# Reading a minibinder's interface with an archaeal phosphatase

The starting design is a 63-residue minibinder with two helices, set against a largely helical face of an archaeal 2-phosphosulfolactate phosphatase. The structures and all effects on binding are a model's predictions, presumably sensible but not measured.

Target: MSSITEIISHGEIGAKNAGRNVVIIDVFRAVPTAITILEQKPSVYYMTSDENNVCSSKPDFVRIGKPFMGSNVHYDAPNSPTRVSEFDLHGQSIIHRTAGCGGCLDGLVDPKNVLLCSISNIEATRFFMDKLGGKWDIIAAGHQGNEPVEEDNLCAKALISEDPIRHVVTNVHRLKNSESLLRFSTDSEEYPLSDVNICLSTEQVSTVILAMKTGNLWKLEVHNK

Starting design: MSEEILREQIEEFIDALENFIKRYSGMDPDDMSEDEILKMEFQLVILEIMGEHLIQLIKKLRQ

Modelled complex:
Amino acid sequence: MSSITEIISHGEIGAKNAGRNVVIIDVFRAVPTAITILEQKPSVYYMTSDENNVCSSKPDFVRIGKPFMGSNVHYDAPNSPTRVSEFDLHGQSIIHRTAGCGGCLDGLVDPKNVLLCSISNIEATRFFMDKLGGKWDIIAAGHQGNEPVEEDNLCAKALISEDPIRHVVTNVHRLKNSESLLRFSTDSEEYPLSDVNICLSTEQVSTVILAMKTGNLWKLEVHNK
Amino acid sequence: MSEEILREQIEEFIDALENFIKRYSGMDPDDMSEDEILKMEFQLVILEIMGEHLIQLIKKLRQ
Repeated sequence: MSSITEIISHGEIGAKNAGRNVVIIDVFRAVPTAITILEQKPSVYYMTSDENNVCSSKPDFVRIGKPFMGSNVHYDAPNSPTRVSEFDLHGQSIIHRTAGCGGCLDGLVDPKNVLLCSISNIEATRFFMDKLGGKWDIIAAGHQGNEPVEEDNLCAKALISEDPIRHVVTNVHRLKNSESLLRFSTDSEEYPLSDVNICLSTEQVSTVILAMKTGNLWKLEVHNK
Repeated sequence: MSEEILREQIEEFIDALENFIKRYSGMDPDDMSEDEILKMEFQLVILEIMGEHLIQLIKKLRQ
């Protein structure tokens, strides 16, 4: 039986202190958005927290994310699984800016295995971790990579439990009070209500997301095996 | 613009409700495992959250 040790930490500080095997959790909405994008089989898919990397991308890159406060940088779609599903991303080149997940990725020092996890790929992610064994740092990304949020903390605890989905469903009341949900009560195309259902869905996909450092960017790929 | 967003969010809620009905319609409670019942309860809470947020949107648009 492979020995596995898991440590939960938070945000960019947790990422800066993480070891060689890392899982980054971002339930609202970076990881569900990434799963949706990867299901469309883009040609290449990069994630970053740095808007300068978005500005320097080639004109044919689809830009997903949100401008830094006060910025006028153009983005084609927000960080939303619903909104990205409205695009035909097959074969496209994608750059995706997120403060939370991207910030945690950019804070990593010398990782070997980096996975992205949310509720819908939690079982596939756990299976991959168990096959490798060893020490894993589970980073609940939080809001803007700094402010803890209930959905990320719950998903992190579920990932290390004996039965991840049962842990999520038995602790649902913690999700009702998440401040992240307040954004879905706005009169804004950025926060479609269907994202609540998609991001919190317990239906499992087999998608294991690998993040690999490529220059100043993180290349996202599905582990096929 | 605001009416367009409200219509879209109503349709999204209806789609989620229809998916719930499709999954659980016709199931016999006596044949459902405890885990299936917990998953059904979880999905009902998700629908409740969506409904509450839709109500909050409607209230804001009327102000």

Binder helix 2 lays L38, F42, V45, I46, I49 and M50 along a hydrophobic stretch of the target that includes V169, V172, L181, L193 and L200. Helix 1 meets target residues 187–194 and forms salt bridges with R83 and E203. Below, residues numbered above 63 always belong to the target. Each candidate is built from and compared with the parent, the best design so far.

## S2Y and K39W

Q: Binder S2 hydrogen-bonds to target D187, and K39 grazes I165 and V169. What happens when both become aromatic?

A: By the model, the candidate is much less likely to bind, and it is dropped. No reliable pose emerges, so contacts cannot show which change is responsible.

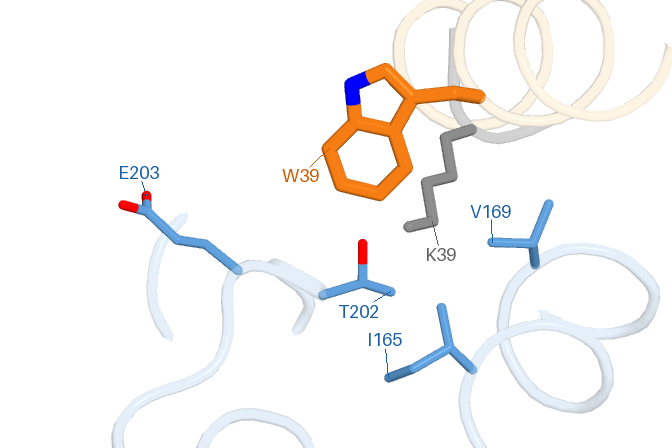
K39W near I165, V169, T202 and E203, with the old side chain gray, the new one orange and target residues blue. Throughout, dashed lines are the polar contacts of just the one model drawn; only those that persist from model to model count as bonds in the text.

## I49E and M50F

Q: I49 rests against target K176 and L181, and M50 against L193, V196 and N197. How do a charge and a ring fare here?

A: Binding becomes far less likely in the model, and the parent stays. The binder cannot be placed with confidence. Burying a carboxylate may be costly, or rigid phenylalanine may not fit where flexible methionine does.

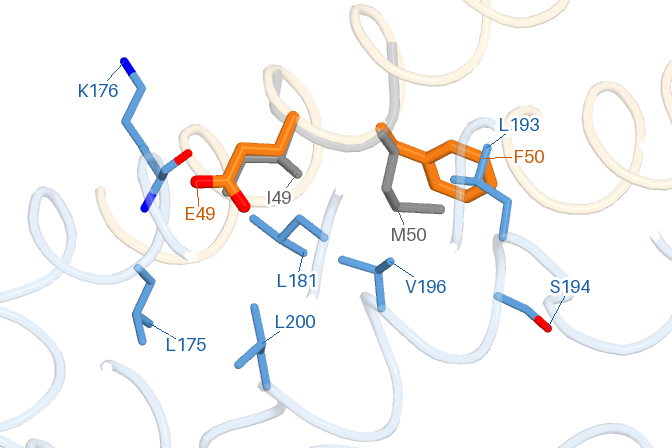
I49E and M50F, laid onto the parent's pose, near target K176, L181, L193 and V196.

## M1F and E12K

Q: M1 brushes target E189. E12 lies against P192 and S194 and hydrogen-bonds to the backbone of L193 and S194. What follows from an aromatic terminus and a reversed charge?

A: The candidate is predicted to be about as likely to bind, so the parent remains. F1 makes no lasting contact, and K12 keeps only S194. Binder Q9 gains hydrogen bonds to the backbone of Y191 and L193, perhaps compensating.

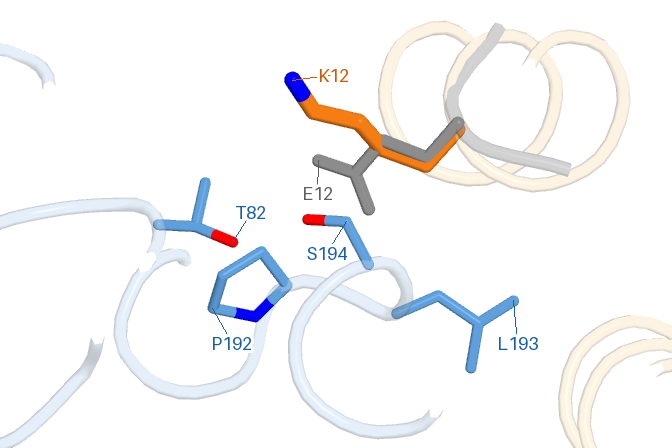
E12K beside target P192, L193 and S194.

## I5Q and E12A

Q: I5 leans on target D187, S188 and E189, while E12 holds the backbone of L193 and S194. What if the first turns polar and the second shrinks?

A: This candidate is more likely to bind, by the model, and becomes the parent. Q5 only skims S188 and E189, A12 touches S194, and binder S2 and L57 lose D187. Q9 now contacts S188 and hydrogen-bonds to the L193 backbone. Small, helix-friendly alanine may let helix 1 settle, though the changes cannot be credited separately.

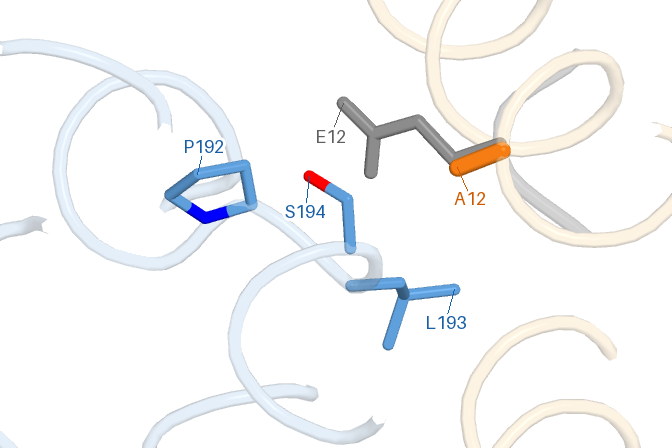
E12A beside target P192, L193 and S194.

## L38T and L57W

Q: L38 covers target V169 and T170, and L57 meets S185 and L193. What comes of shrinking one leucine and enlarging the other?

A: The model finds binding much less likely, and neither change is kept. T38 retains only V169, while W57 trades L193 for S188. Binder L54 also loses L193, and E34 loses its salt bridge with R166. Both ends of helix 2 may be seated less well.

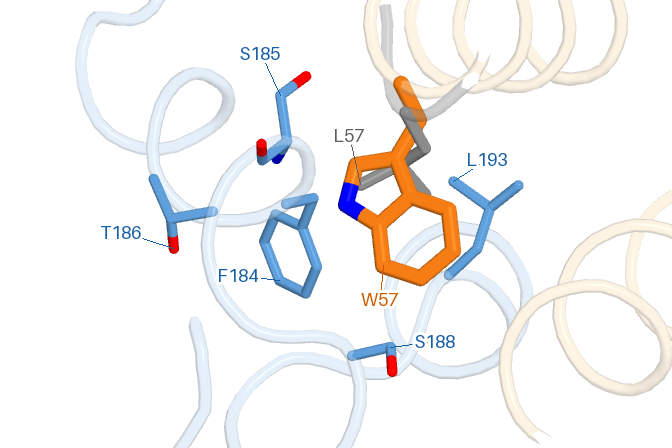
L57W among target F184, S185, S188 and L193.

## E8L and L57Q

Q: E8 forms a salt bridge with target R83, close to the like charges of E86 and E189. L57 touches S185 and L193. What if polar and nonpolar trade places?

A: Predicted binding is less likely, so the parent stands. L8 has no stable partner, and Q57 replaces leucine's contacts with a hydrogen bond to the F184 backbone. That bond may not repay the lost salt bridge and hydrophobic contact.

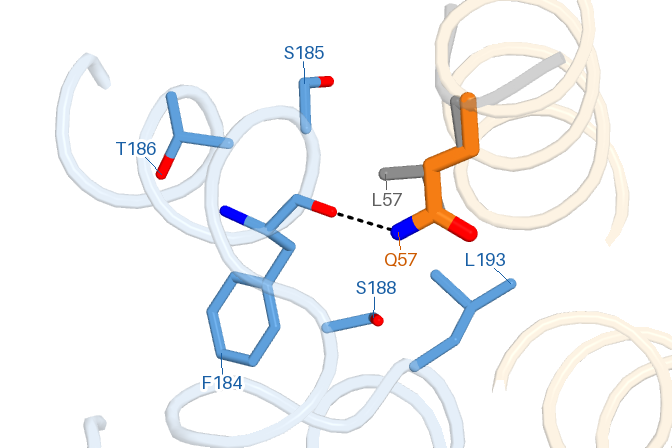
L57Q near target F184, S185 and L193.

## Q9E and F42V

Q: Q9 contacts target S188 and L193, hydrogen-bonding to the latter's backbone. F42 nestles among V168, V169, V172, L175, L200 and T202. How do an acid at 9 and a valine at 42 compare?

A: The candidate is far less likely to bind, by the model, and is set aside. E9 keeps glutamine's contacts and adds P192, but V42 no longer reaches V168, L175 or L200. An underfilled pocket is a plausible cause, although the new charge may contribute.

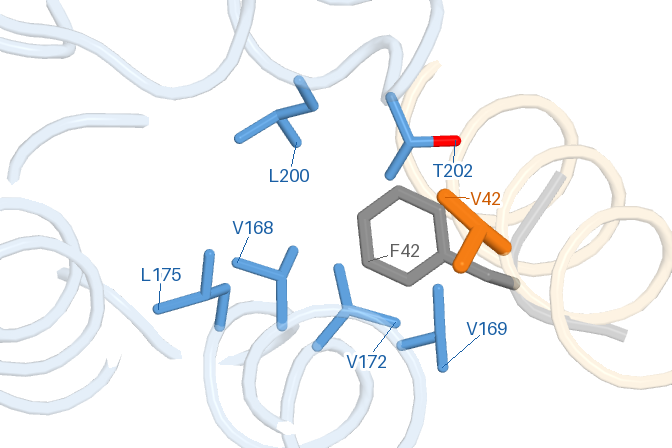
V42 replacing F42 among target V168, V169, V172, L175, L200 and T202.

## D35E and I49W

Q: D35 pairs with target R166 near the acidic D163, and I49 touches K176 and L181. What does enlarging both do?

A: It makes binding less likely in the model, and the parent is retained. E35 loses the salt bridge but stays near D163. W49 adds V196, while binder L57 loses L193, so the bulky indole may displace the helix.

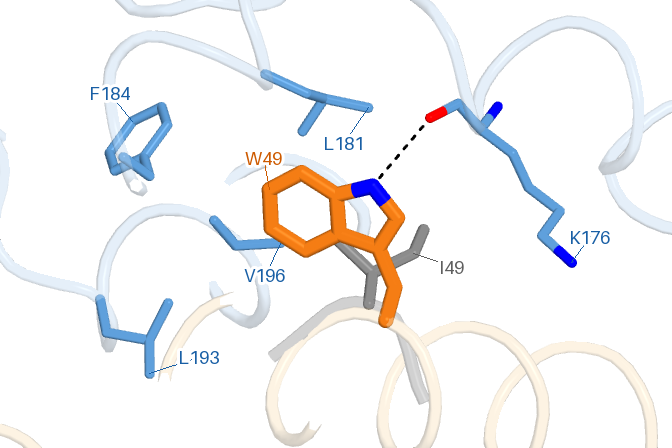
I49W among target K176, L181 and V196.

## K39Y and K60N

Q: K39 lightly touches target I165 and V169, and K60 hydrogen-bonds to the S185 backbone. What happens without these lysines?

A: The model rates this candidate less likely to bind, and it goes no further. N60 preserves the hydrogen bond, and Y39 only brushes V169, T202 and E203. Binder F42 loses V168 and L175, and Q43 its hydrogen bond to N197. A ring at 39 may disturb these neighbours, which would also fit K39W.

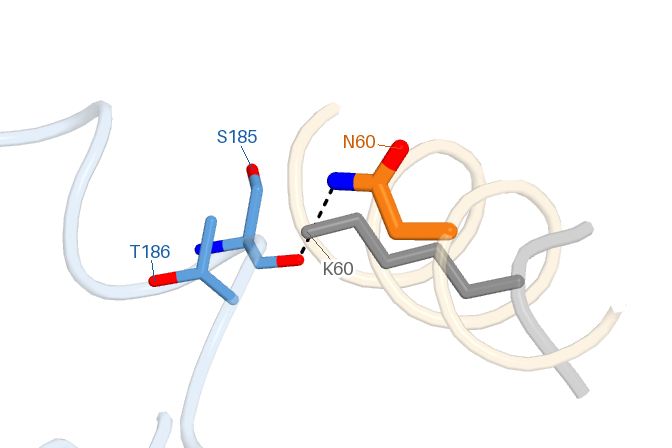
K60N beside target S185 and T186.

## A12P and I46M

Q: A12 touches target S194, and I46 sits against N197 and L200. How are proline and methionine received?

A: Binding is predicted to be much less likely, leaving the parent in place. P12 still touches S194, but M46 keeps only L200, and binder R23 loses its salt bridge with E203. Proline lacks the amide hydrogen a helix needs and may distort helix 1, though I46M could share the blame.

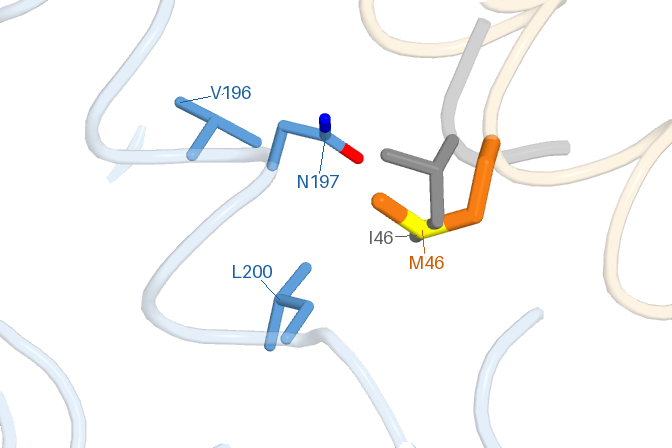
I46M near target V196, N197 and L200.

## Q9V and A12T

Q: Q9 meets target S188 and bonds to the L193 backbone, while A12 lies against S194. What do two beta-branched residues bring?

A: They leave the design less likely to bind, by the model, and are discarded. T12 adds L193, but V9 makes only faint contacts and its side chain cannot hydrogen-bond. Binder L54 and L57 also lose L193. The missing bond and poorer helix formation may both matter.

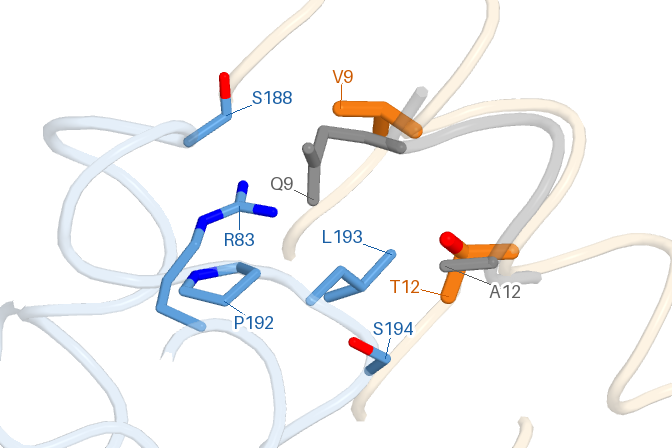
Q9V and A12T near target S188, P192, L193 and S194.

## Q9Y and H53F

Q: Q9 hydrogen-bonds to the target backbone at L193. H53 does so at L181 and touches both leucines. What is the effect of tyrosine and phenylalanine here?

A: The computed chance of binding falls sharply, so the parent holds. Y9 touches L193 and F53 adds F184, but both hydrogen bonds vanish and the pose moves. Binder E48 loses its salt bridge with K176, and I49 loses L181. The larger rings may crowd L193.

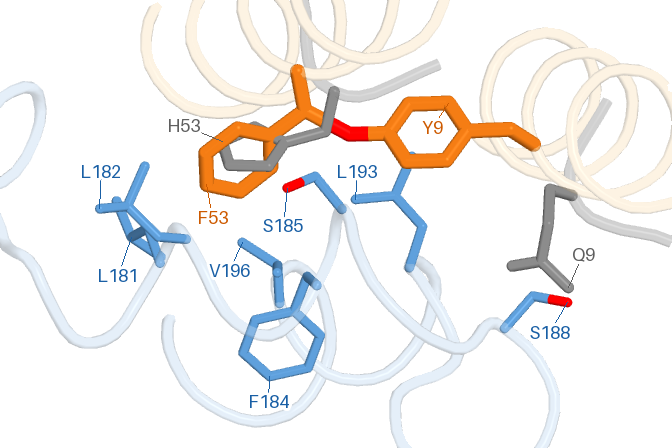
Q9Y and H53F around target L181, F184, S188 and L193.

## D35E and E48Q

Q: D35 forms a salt bridge with target R166, and E48 with K176. What if one acid is lengthened and the other neutralized?

A: The model sees binding as about equally likely, and the parent continues. E35 has no persistent contact, while Q48 hydrogen-bonds to K176. These salt bridges seem dispensable, which points to I49W as the likelier problem in the earlier D35E pairing.

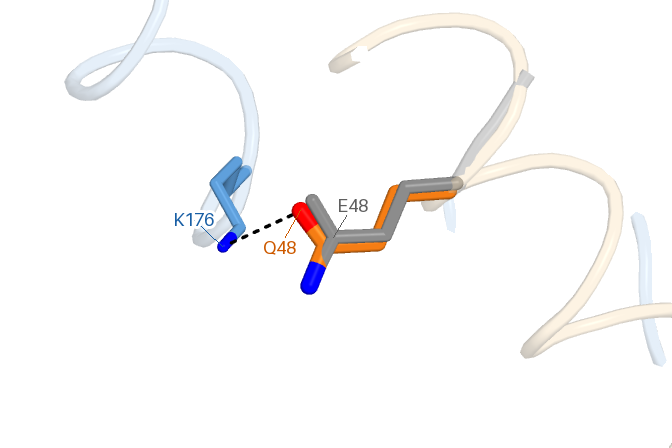
E48Q beside target K176.

## H53L and Q56K

Q: H53 contacts target L181 and L193 and bonds to the L181 backbone, while Q56 just reaches S185. How do leucine and lysine do?

A: By the model, this candidate is more likely to bind, and it takes over as parent. K56 lies against S185. L53 keeps only L193, which binder L54 and L57 both lose. The contacts do not readily explain the gain, though both new residues favor helices.

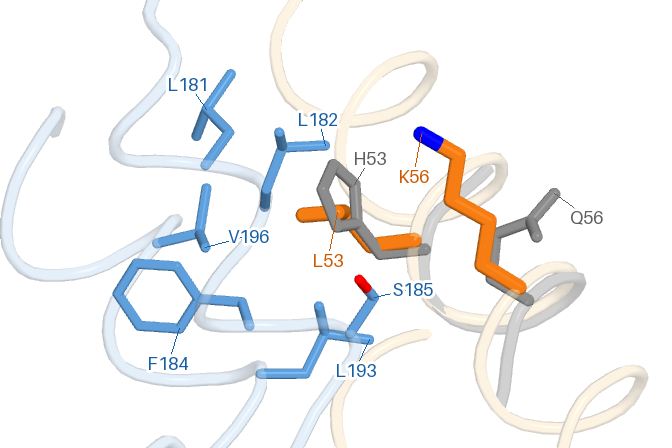
H53L and Q56K near target L181, S185 and L193.

## D28K and I49F

Q: D28, in a binder loop, has no regular target partner, and I49 rests on K176 and L181. What results from a charge reversal and a ring?

A: The candidate is less likely to bind in the model, and the parent is kept. K28 also finds no partner. F49 adds V172, L175 and L200, but binder F42 loses L175 and Q43 its bond to N197. The new ring may compete with F42 for room.

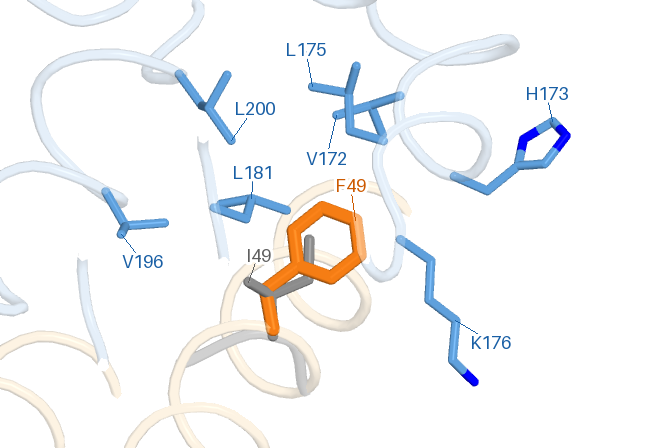
I49F among target V172, L175, K176, L181 and L200.

## What this target wants

The best design carries I5Q, E12A, H53L and Q56K. It has a confidently predicted interface and, by the model, is far more likely to bind than the starting design.

Final design: MSEEQLREQIEAFIDALENFIKRYSGMDPDDMSEDEILKMEFQLVILEIMGELLIKLIKKLRQ

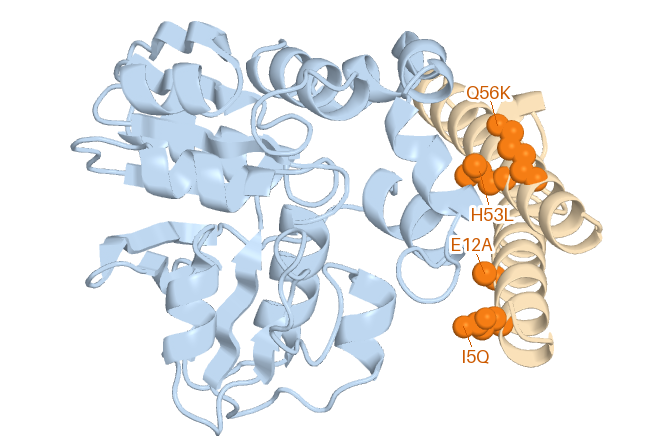
The whole final complex, with the target pale blue, the binder pale orange and side chains that differ from the start as orange spheres.

Because the changes come in pairs, lessons about single positions are inferences. The predictions favor a hydrophobic stripe on binder helix 2: a large ring at 42 in the pocket around target V168, V172 and L175, flanked by medium nonpolar side chains at L38, V45, I46, I49 and M50. Leucines at 53 and 57, with K56 and K60, complete the contact near target L193 and S185.

On helix 1, they favor glutamine at 9 bonding to the L193 backbone, alanine at 12 alongside Q5, and E8 paired with R83. The salt bridges from binder positions 35 and 48 appear negotiable.

The predictions discourage shrinking 38 or 42, putting proline in helix 1, charging 49, and adding aromatic bulk at 9, 39, 49, 50, 53 or 57. They seem to reward side chains that fit without displacing their neighbours.